Q: What is the target, and where does the binder sit on it?

A: It is the doublecortin domain of mouse doublecortin domain-containing protein 2C. The binder, an antibody Fv, is modelled against a helix and the loop and strand that follow it. All structures and binding outcomes here are computed rather than measured.

Q: The target sequence is: RYINVFTNGRLFIPPIKVIIPKFSLSDWNSVLAMIGEKVFPLGGVRKLFTMDGHLLDDSKNLQDNYFYVAAGLETFKSIPYW

The starting design is: VH: QVQLQESGPGLVKPSETLSLTCTVSGFSIDILTVHWVRQAPGKGLEWLGVINTEGITQYNTPFTSRLTISVDTSKNQFSLKLSSVTAADTAVYYCARSFDRQLLHWGQGTLVTVSS VL: EIVLTQSPDFQSVTPKEKVTITCRASQSVDDFLHWYQQKPDQSPKLLIKHASTLESGIPSRFSGSGSGTDFTLTINSLEAEDAATYYCQQGLDQILTFGQGTKLEIK

Computed backbone of the complex, before any changes:
Amino acid sequence: RYINVFTNGRLFIPPIKVIIPKFSLSDWNSVLAMIGEKVFPLGGVRKLFTMDGHLLDDSKNLQDNYFYVAAGLETFKSIPYW
Amino acid sequence: QVQLQESGPGLVKPSETLSLTCTVSGFSIDILTVHWVRQAPGKGLEWLGVINTEGITQYNTPFTSRLTISVDTSKNQFSLKLSSVTAADTAVYYCARSFDRQLLHWGQGTLVTVSS
Amino acid sequence: EIVLTQSPDFQSVTPKEKVTITCRASQSVDDFLHWYQQKPDQSPKLLIKHASTLESGIPSRFSGSGSGTDFTLTINSLEAEDAATYYCQQGLDQILTFGQGTKLEIK
Repeated sequence: RYINVFTNGRLFIPPIKVIIPKFSLSDWNSVLAMIGEKVFPLGGVRKLFTMDGHLLDDSKNLQDNYFYVAAGLETFKSIPYW
Repeated sequence: QVQLQESGPGLVKPSETLSLTCTVSGFSIDILTVHWVRQAPGKGLEWLGVINTEGITQYNTPFTSRLTISVDTSKNQFSLKLSSVTAADTAVYYCARSFDRQLLHWGQGTLVTVSS
Repeated sequence: EIVLTQSPDFQSVTPKEKVTITCRASQSVDDFLHWYQQKPDQSPKLLIKHASTLESGIPSRFSGSGSGTDFTLTINSLEAEDAATYYCQQGLDQILTFGQGTKLEIK
């Protein structure tokens, strides 16, 4: 029920833990908005990627304690987030 | 119902530091995202920056050297400090709570005049 | 920086008329454009979010449209209480920006 979220293209911001209800009244855009309230840029999250750059479109694909990359509308930046 | 209120000195001398506090009341909020926006008399709205309760900030580019936004979560207080002020910094200063970069709840605003 | 340019800067209008205000962005903001109303001596109030969605409690005479770079706020059948300054704001970029404002007065 936790995910760890990096900010796309930013190496020196540690990942932020975000609690996501796996099944709730929320839709995917609501999930992205909740993530955006915690990560940089604040409130501007429009996409969520795997560490490999795969775009997610459903909260069912989120895995507990896994790492993801949040972005606005820009493309995924493949960098060593560690 | 979330309420925001700005407070601080209404008069600041040139070259000094403008210091304001935004107090948030209402429901206990696990996370807040608070923006500072100002409006010079008779002018439009100017975004200064944003902070959340984790202390993550973003500042508008012209202010990066003079502006500090901070939070004291034990008091539900957000603070703004603007150093080296001039008459150009005379404005009404607002704090506003956001969701998804929409400014939902605004404080009443407080006028700060920069004058000798 | 995304610049928002509103038109007109000022408009004097008769009650019950239809009013149209435009906002043009220097680059696409998709639908992350929001409208605010500021009455004299008051704080701004959110009217419309995501280009076209009315905020709760906002009268249905207000509507918004547009996507990308060109956006419109419409007031059908203007009422005297609508005399205010209206601002568009983009929320796509890391740096939030506002339009310069459009002041509506009642004739």

How do they meet?

A: With each chain numbered sequentially, heavy F99 and D100 lie against A33 and E37 on the target helix, and heavy D100 forms a salt bridge with target R46. Heavy V50, N52 and I56 gather around target L42, while the light chain reaches target P41, R46 and L73. This design is our first reference.

Q: Heavy I31 rests on target K38, heavy V50 on target L42, and heavy I56 on target I16, F40 and L42. Would heavy I31Y/V50F/I56Y bind less well than the reference?

A: Yes, it is predicted to bind far less well. No reliable pose emerges, so the new contacts are unknown. The aromatic rings may be too bulky for spaces that held aliphatic side chains.

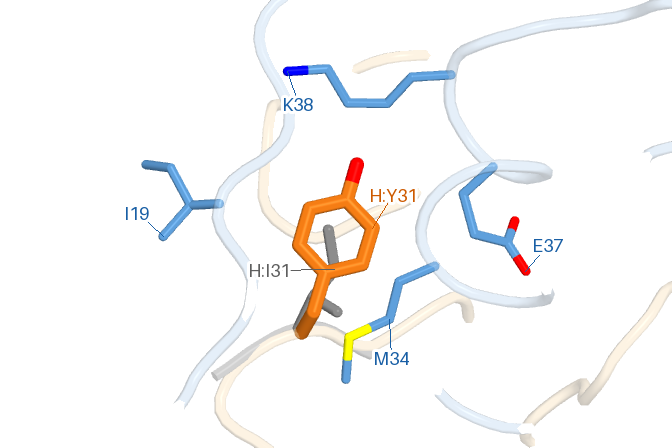
Heavy I31Y near target M34, E37 and K38, with the old binder overlaid on the new pose, the old side chain gray, the new orange and the target blue. Throughout, dashed lines are the polar contacts of just the one model drawn; some don't hold up in repeat predictions, and the text doesn't count them.

Q: Heavy L32 has no steady contact, while heavy R101 hydrogen-bonds to the target L42 backbone and touches target G43. In what direction, if any, would heavy L32Y/R101N move binding?

A: Predicted binding stays put, and so does the reference. Heavy Y32 makes no steady contact, and heavy N101 bonds to the target G43 backbone. Light L92 gains a backbone bond to target R46 but leaves target L73. These exchanges may cancel out.

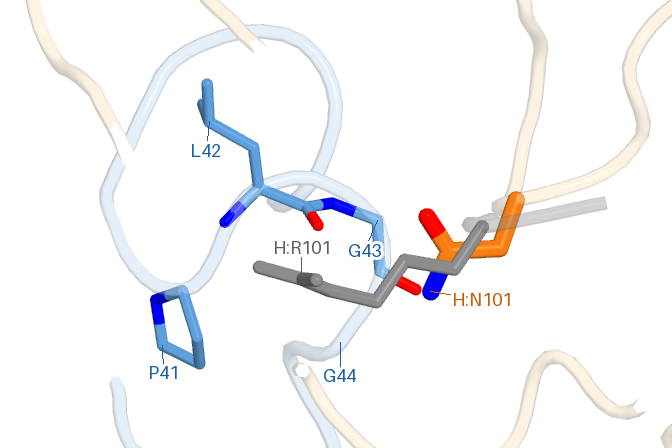
Heavy R101N beside target P41, L42, G43 and G44.

Q: Heavy T53 has no stable contact, heavy I56 covers target I16, F40 and L42, and light Q94 meets target P41. Give me a call on heavy T53S/I56G with light Q94K: keep, cut or indifferent?

A: Cut; modelled binding worsens. The pose is uncertain, but glycine removes a side chain from a hydrophobic patch, which is a plausible cost.

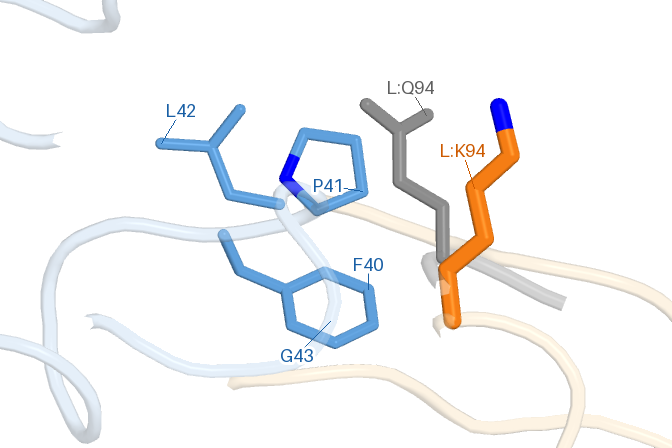
Light Q94K with target F40, P41, L42 and G43.

Q: Heavy I31 touches target K38, light D30 has no steady partner, and light F32 lies against target R46. Might heavy I31L with light D30L/F32Q bind more poorly?

A: Yes, poorer binding is expected, with no dependable pose. Aromatic rings pair well with arginine's flat, charged group, so losing the ring may matter, though that mutation is not isolated.

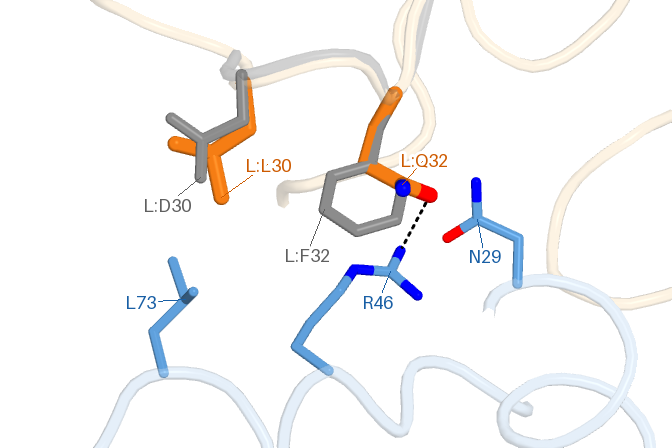
Light D30L/F32Q near target N29, R46 and L73, with the old binder overlaid on the new pose.

Q: Heavy R101 contacts target G43 and bonds to the target L42 backbone. What would you expect heavy R101Y alone to do to binding?

A: Probably weaken it, according to the prediction. The tyrosine cannot be placed with confidence. In this setting, its rigid ring may fail to reproduce the flexible arginine's backbone bond.

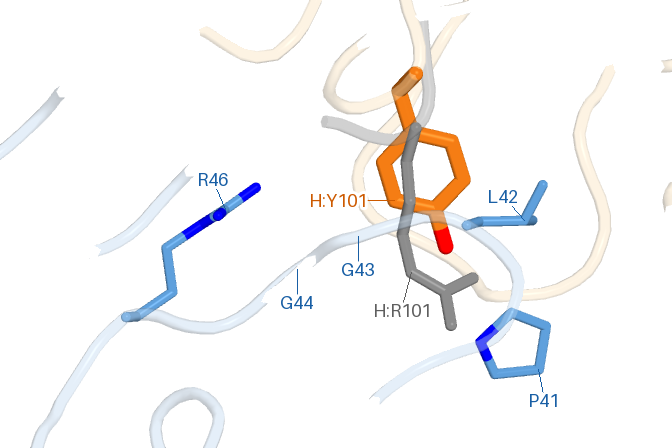
Heavy R101Y near target L42, G43, G44 and R46.

Q: Heavy E54 grazes target K38, heavy R101 holds target L42 and G43, and light F32 meets target R46. Would heavy E54D/R101Y with light F32Y bind less well?

A: No, it is predicted to bind better and becomes the reference. The pose shifts. Light Y32 stays on target R46, heavy Y101 only brushes the target, and heavy D54 has no steady contact. Heavy N52 now bonds to the target P41 backbone, and light D31 and H50 reach target N29, while heavy I31 and light Q94 lose their packing. Since heavy R101Y alone fares worse, the gain presumably depends on one or both companion mutations.

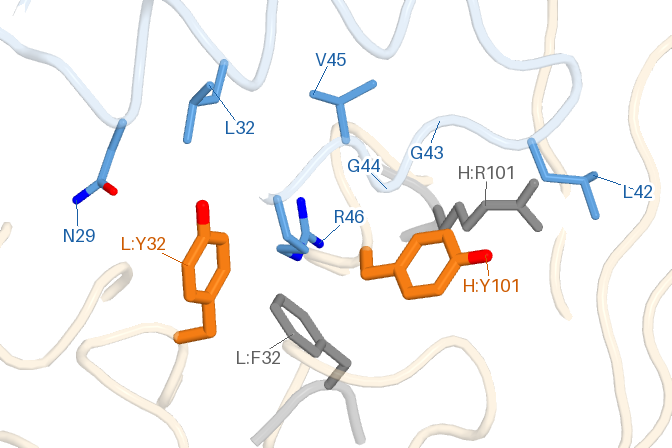
Heavy R101Y and light F32Y among target N29, L42, G43 and R46.

Q: Heavy I29 has no steady contact, and heavy Y101 skims target L42, G43 and R46. Which way would heavy I29L/Y101Q move binding?

A: Neither way in the prediction, so the reference stands. Heavy L29 remains unengaged and heavy Q101 bonds to the target L42 backbone. Other contacts form with target N29, P41 and L42, while light L92 loses its packing against target R46. Added contacts need not bring a net gain.

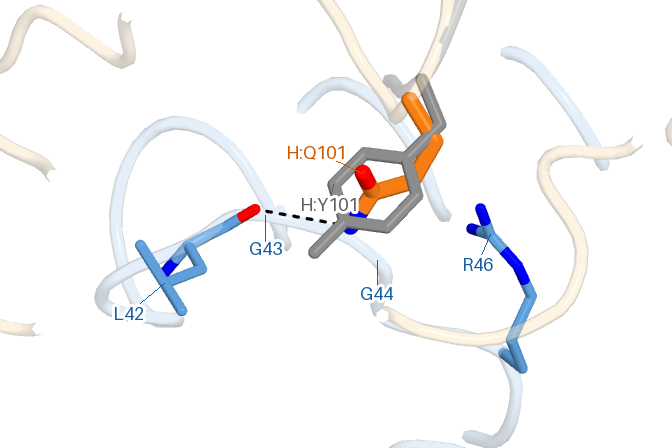
Heavy Y101Q beside target L42, G43, G44 and R46.

Q: Light D31 hydrogen-bonds to target N29. Is light D31N a keep, a cut or indifferent?

A: Keep; computed binding improves, making this the reference. Light N31 retains the bond, although light L92 stops packing against target R46. Asparagine is about the size of aspartate, so shedding the negative charge is the likely benefit.

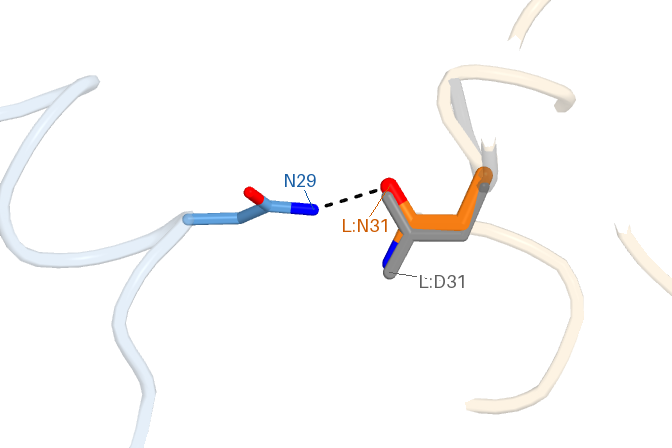
Light D31N next to target N29.

Q: Heavy D100 contacts target A33 and E37 and forms the salt bridge to target R46. Light N31 and Y32 bond to target N29, and the tyrosine also leans on target R46. Might heavy D100Y with light N31Y/Y32D bind more poorly?

A: Yes, far poorer binding is expected, and the pose is unresolved. Taking both the salt bridge and the aromatic partner from target R46 is a likely cause.

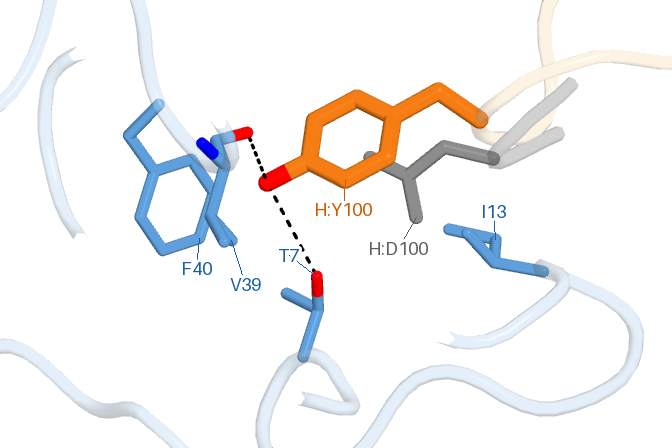
Heavy D100Y near target T7, I13, V39 and F40, with the old binder overlaid on the new pose.

Q: Heavy I31, V34 and T53 have no steady target contacts in the reference. What, if anything, would heavy I31V/V34I/T53S do to binding?

A: It is predicted to strengthen it, and all three mutations carry forward. The new residues make no steady contacts either, so contacts do not explain the gain.

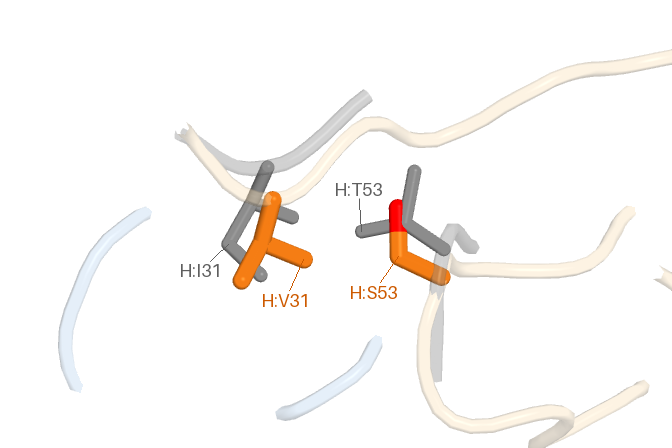
Heavy I31V/T53S, with no target residue close enough to draw.

Q: Heavy V31 has no stable partner, heavy T33 grazes target P41 and L42, and light N31 bonds to target N29. Would heavy V31I/T33S with light N31D bind less well?

A: Yes, far less well in the prediction. Heavy I31 and S33 only brush the target, and light D31 lacks the bond to target N29. Heavy N52 and I56 lose target P41, while contacts appear at target K38, F40 and L42. The restored charge and the looser hold on the proline may both contribute.

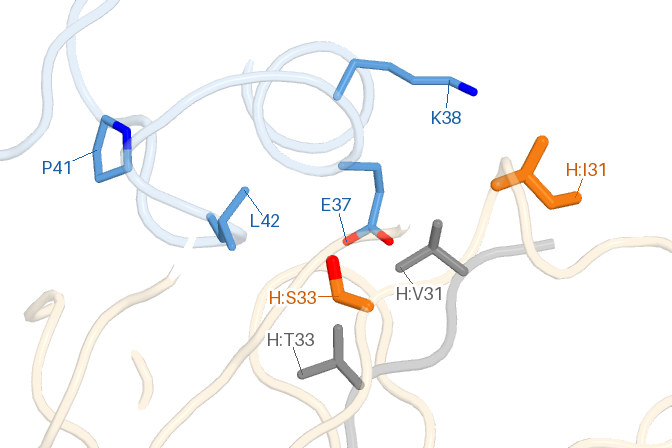
Heavy V31I/T33S near target E37, K38, P41 and L42.

Q: Heavy I29 is unengaged, heavy T33 lightly touches target P41 and L42, and heavy Y101 now rests on target G44. In what direction would heavy I29L/T33S/Y101N move binding?

A: Sharply downward, as modelled, with no trustworthy pose. Heavy T33S again accompanies a large drop, suggesting that threonine's methyl group matters, though other mutations are present both times.

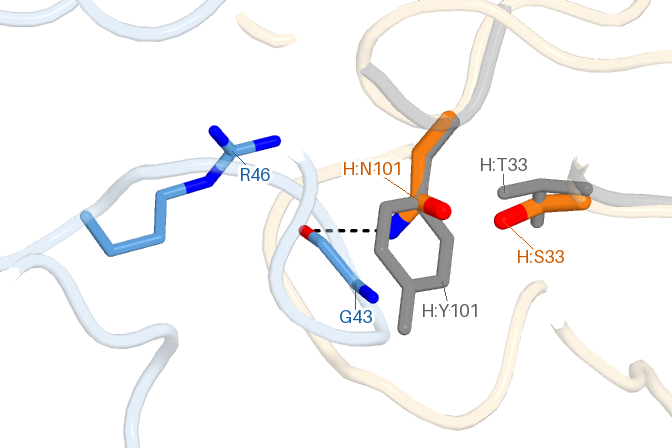
Heavy T33S/Y101N with target G43 and R46, the old binder overlaid on the new pose.

Q: Light Q94 has no steady contact at this point. What is your call on light Q94S?

A: Indifferent; predicted binding is flat, and the reference keeps glutamine. Serine finds no partner either, which probably explains the tolerance. Heavy Y101 trades target G44 for packing and a backbone bond at target L42.

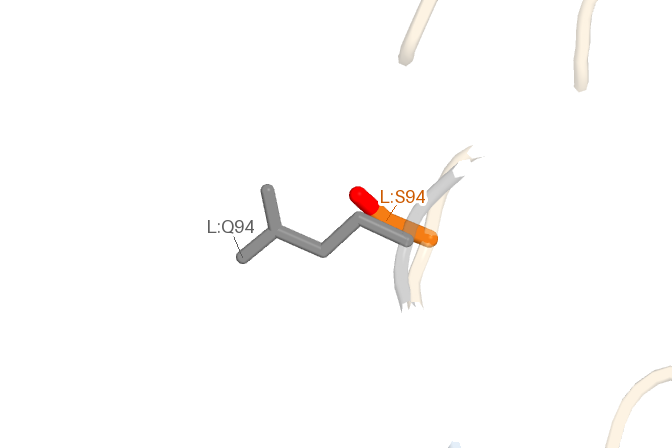
Light Q94S, with no target residue near enough to show.

Q: Neither heavy Q102 nor heavy L103 steadily touches the target. Might heavy Q102K/L103F bind more poorly?

A: Yes, poorer binding is expected. Neither replacement gains a contact. Heavy Y101 moves from target G44 to L42, just as with the neutral light Q94S, so the contacts leave this loss unexplained.

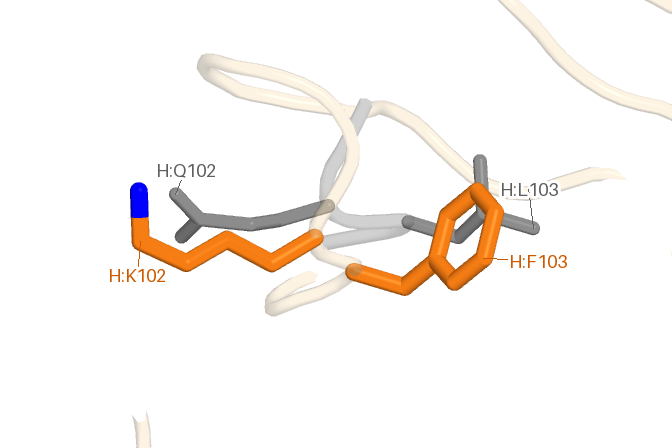
Heavy Q102K/L103F, with no target residue within drawing range.

Q: Light H50 lies against target N29. Light L92 and D93 touch target L73, and light L92 also makes a backbone bond to target R46. What would you expect from light H50A/L92Q/D93M?

A: Much weaker predicted binding, without a reliable pose. Removing the histidine ring and making the leucine polar may undo the light chain's packing in separate places, but the individual effects are unknown.

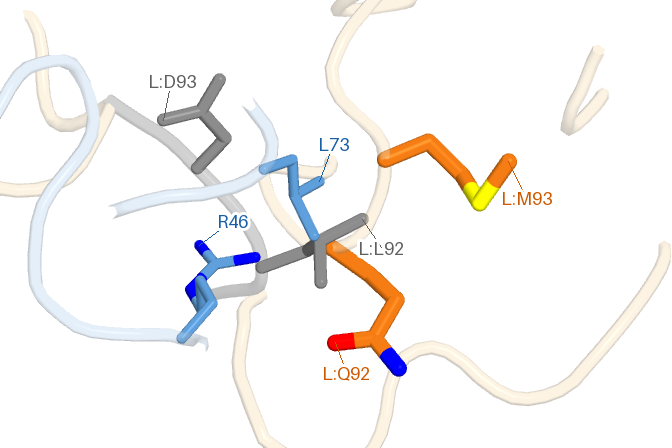
Light L92Q/D93M beside target R46 and L73.

Q: Heavy I34 has no steady contact, heavy Q58 grazes target L42, and heavy Y101 sits on target G44. Would heavy I34V/Q58E/Y101N bind less well than the reference?

A: Yes, computed binding falls. Heavy V34 stays unengaged, heavy E58 still grazes target L42, and heavy N101 bonds to the target G43 backbone. Other gains include a salt bridge from heavy D54 to target R10. However, heavy N52 loses its bond to target P41, and heavy I56 leaves target P41 and L42, which may outweigh those gains.

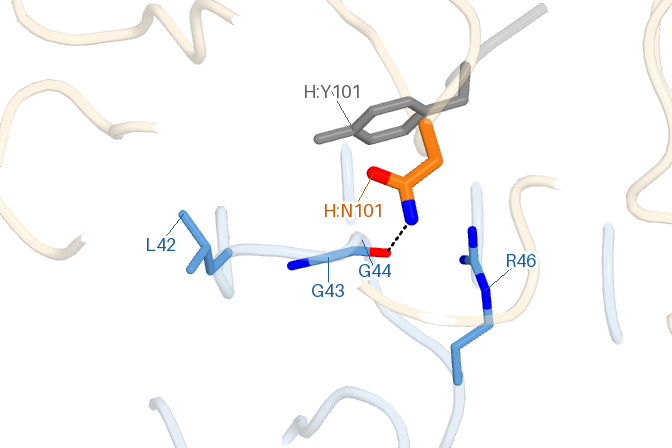
Heavy Y101N beside target L42, G43, G44 and R46.

Q: Heavy Y101 touches target G44, and light N31 bonds to target N29. Which way, if any, would heavy Y101W with light N31Y move binding?

A: Upward in the prediction, so this becomes the reference. Heavy W101 bonds to the target L42 backbone and light Q94 to the target G43 backbone, while light Y31 has no steady contact. Tryptophan's ring NH can donate to a backbone carbonyl, so a better fit to this loop is plausible, though neither mutation is isolated.

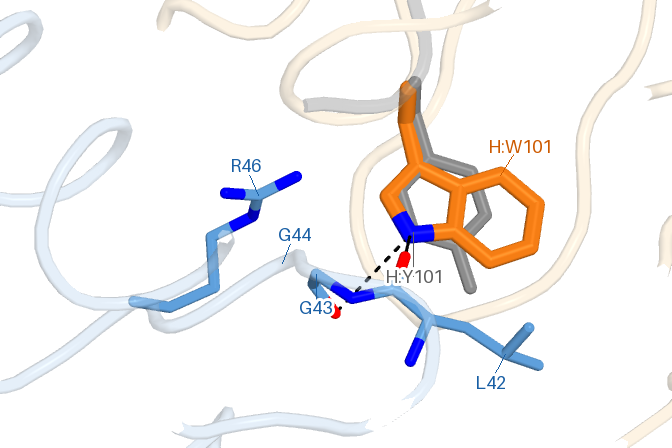
Heavy Y101W beside target L42, G43, G44 and R46.

Q: Which design is best overall?

A: That last reference: VH: QVQLQESGPGLVKPSETLSLTCTVSGFSIDVLTIHWVRQAPGKGLEWLGVINSDGITQYNTPFTSRLTISVDTSKNQFSLKLSSVTAADTAVYYCARSFDWQLLHWGQGTLVTVSS VL: EIVLTQSPDFQSVTPKEKVTITCRASQSVDYYLHWYQQKPDQSPKLLIKHASTLESGIPSRFSGSGSGTDFTLTINSLEAEDAATYYCQQGLDQILTFGQGTKLEIK

It carries heavy I31V/V34I/T53S/E54D/R101W and light D31Y/F32Y. It is predicted to bind far better than the start, with a confidently modelled interface.

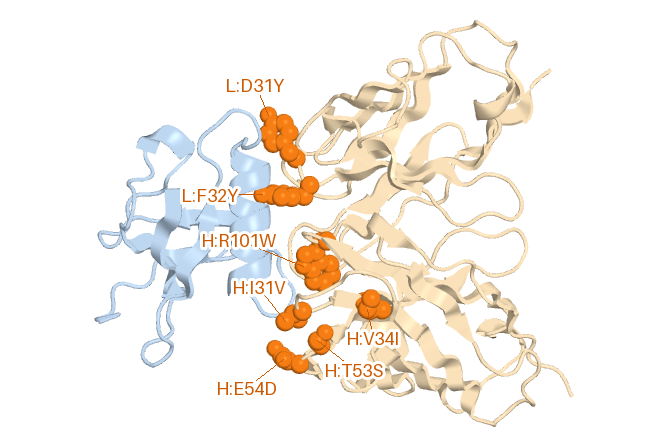
The whole final complex, with the target pale blue, the binder pale orange and side chains that differ from the start as orange spheres.

Q: What does this target want from a binder?

A: The predictions favor surrounding target R46 with an acid at heavy 100, an aromatic ring at light 32, and backbone bonds from light G91 and L92. The ring of heavy F99 covers target A33, M34 and E37, light H50 meets target N29, and light L92 and D93 lie against target L73.

At target P41 and L42, they favor aliphatic side chains at heavy 50 and 56 and a hydrogen-bonding asparagine at heavy 52. The best design also reaches this loop's backbone through heavy W101 and light Q94, though the preferred residue at heavy 101 seems to depend on the accompanying mutations. Light 31 appears to do better uncharged, and heavy I31V/V34I/T53S helps as a set without direct contact.

The predictions argue against crowding or emptying the hydrophobic patch, stripping target R46 of its partners, disturbing the light chain's packing, trimming heavy T33 to serine, and making heavy Q102K/L103F. These warnings come from combined mutations, so the blame on any single position remains an inference.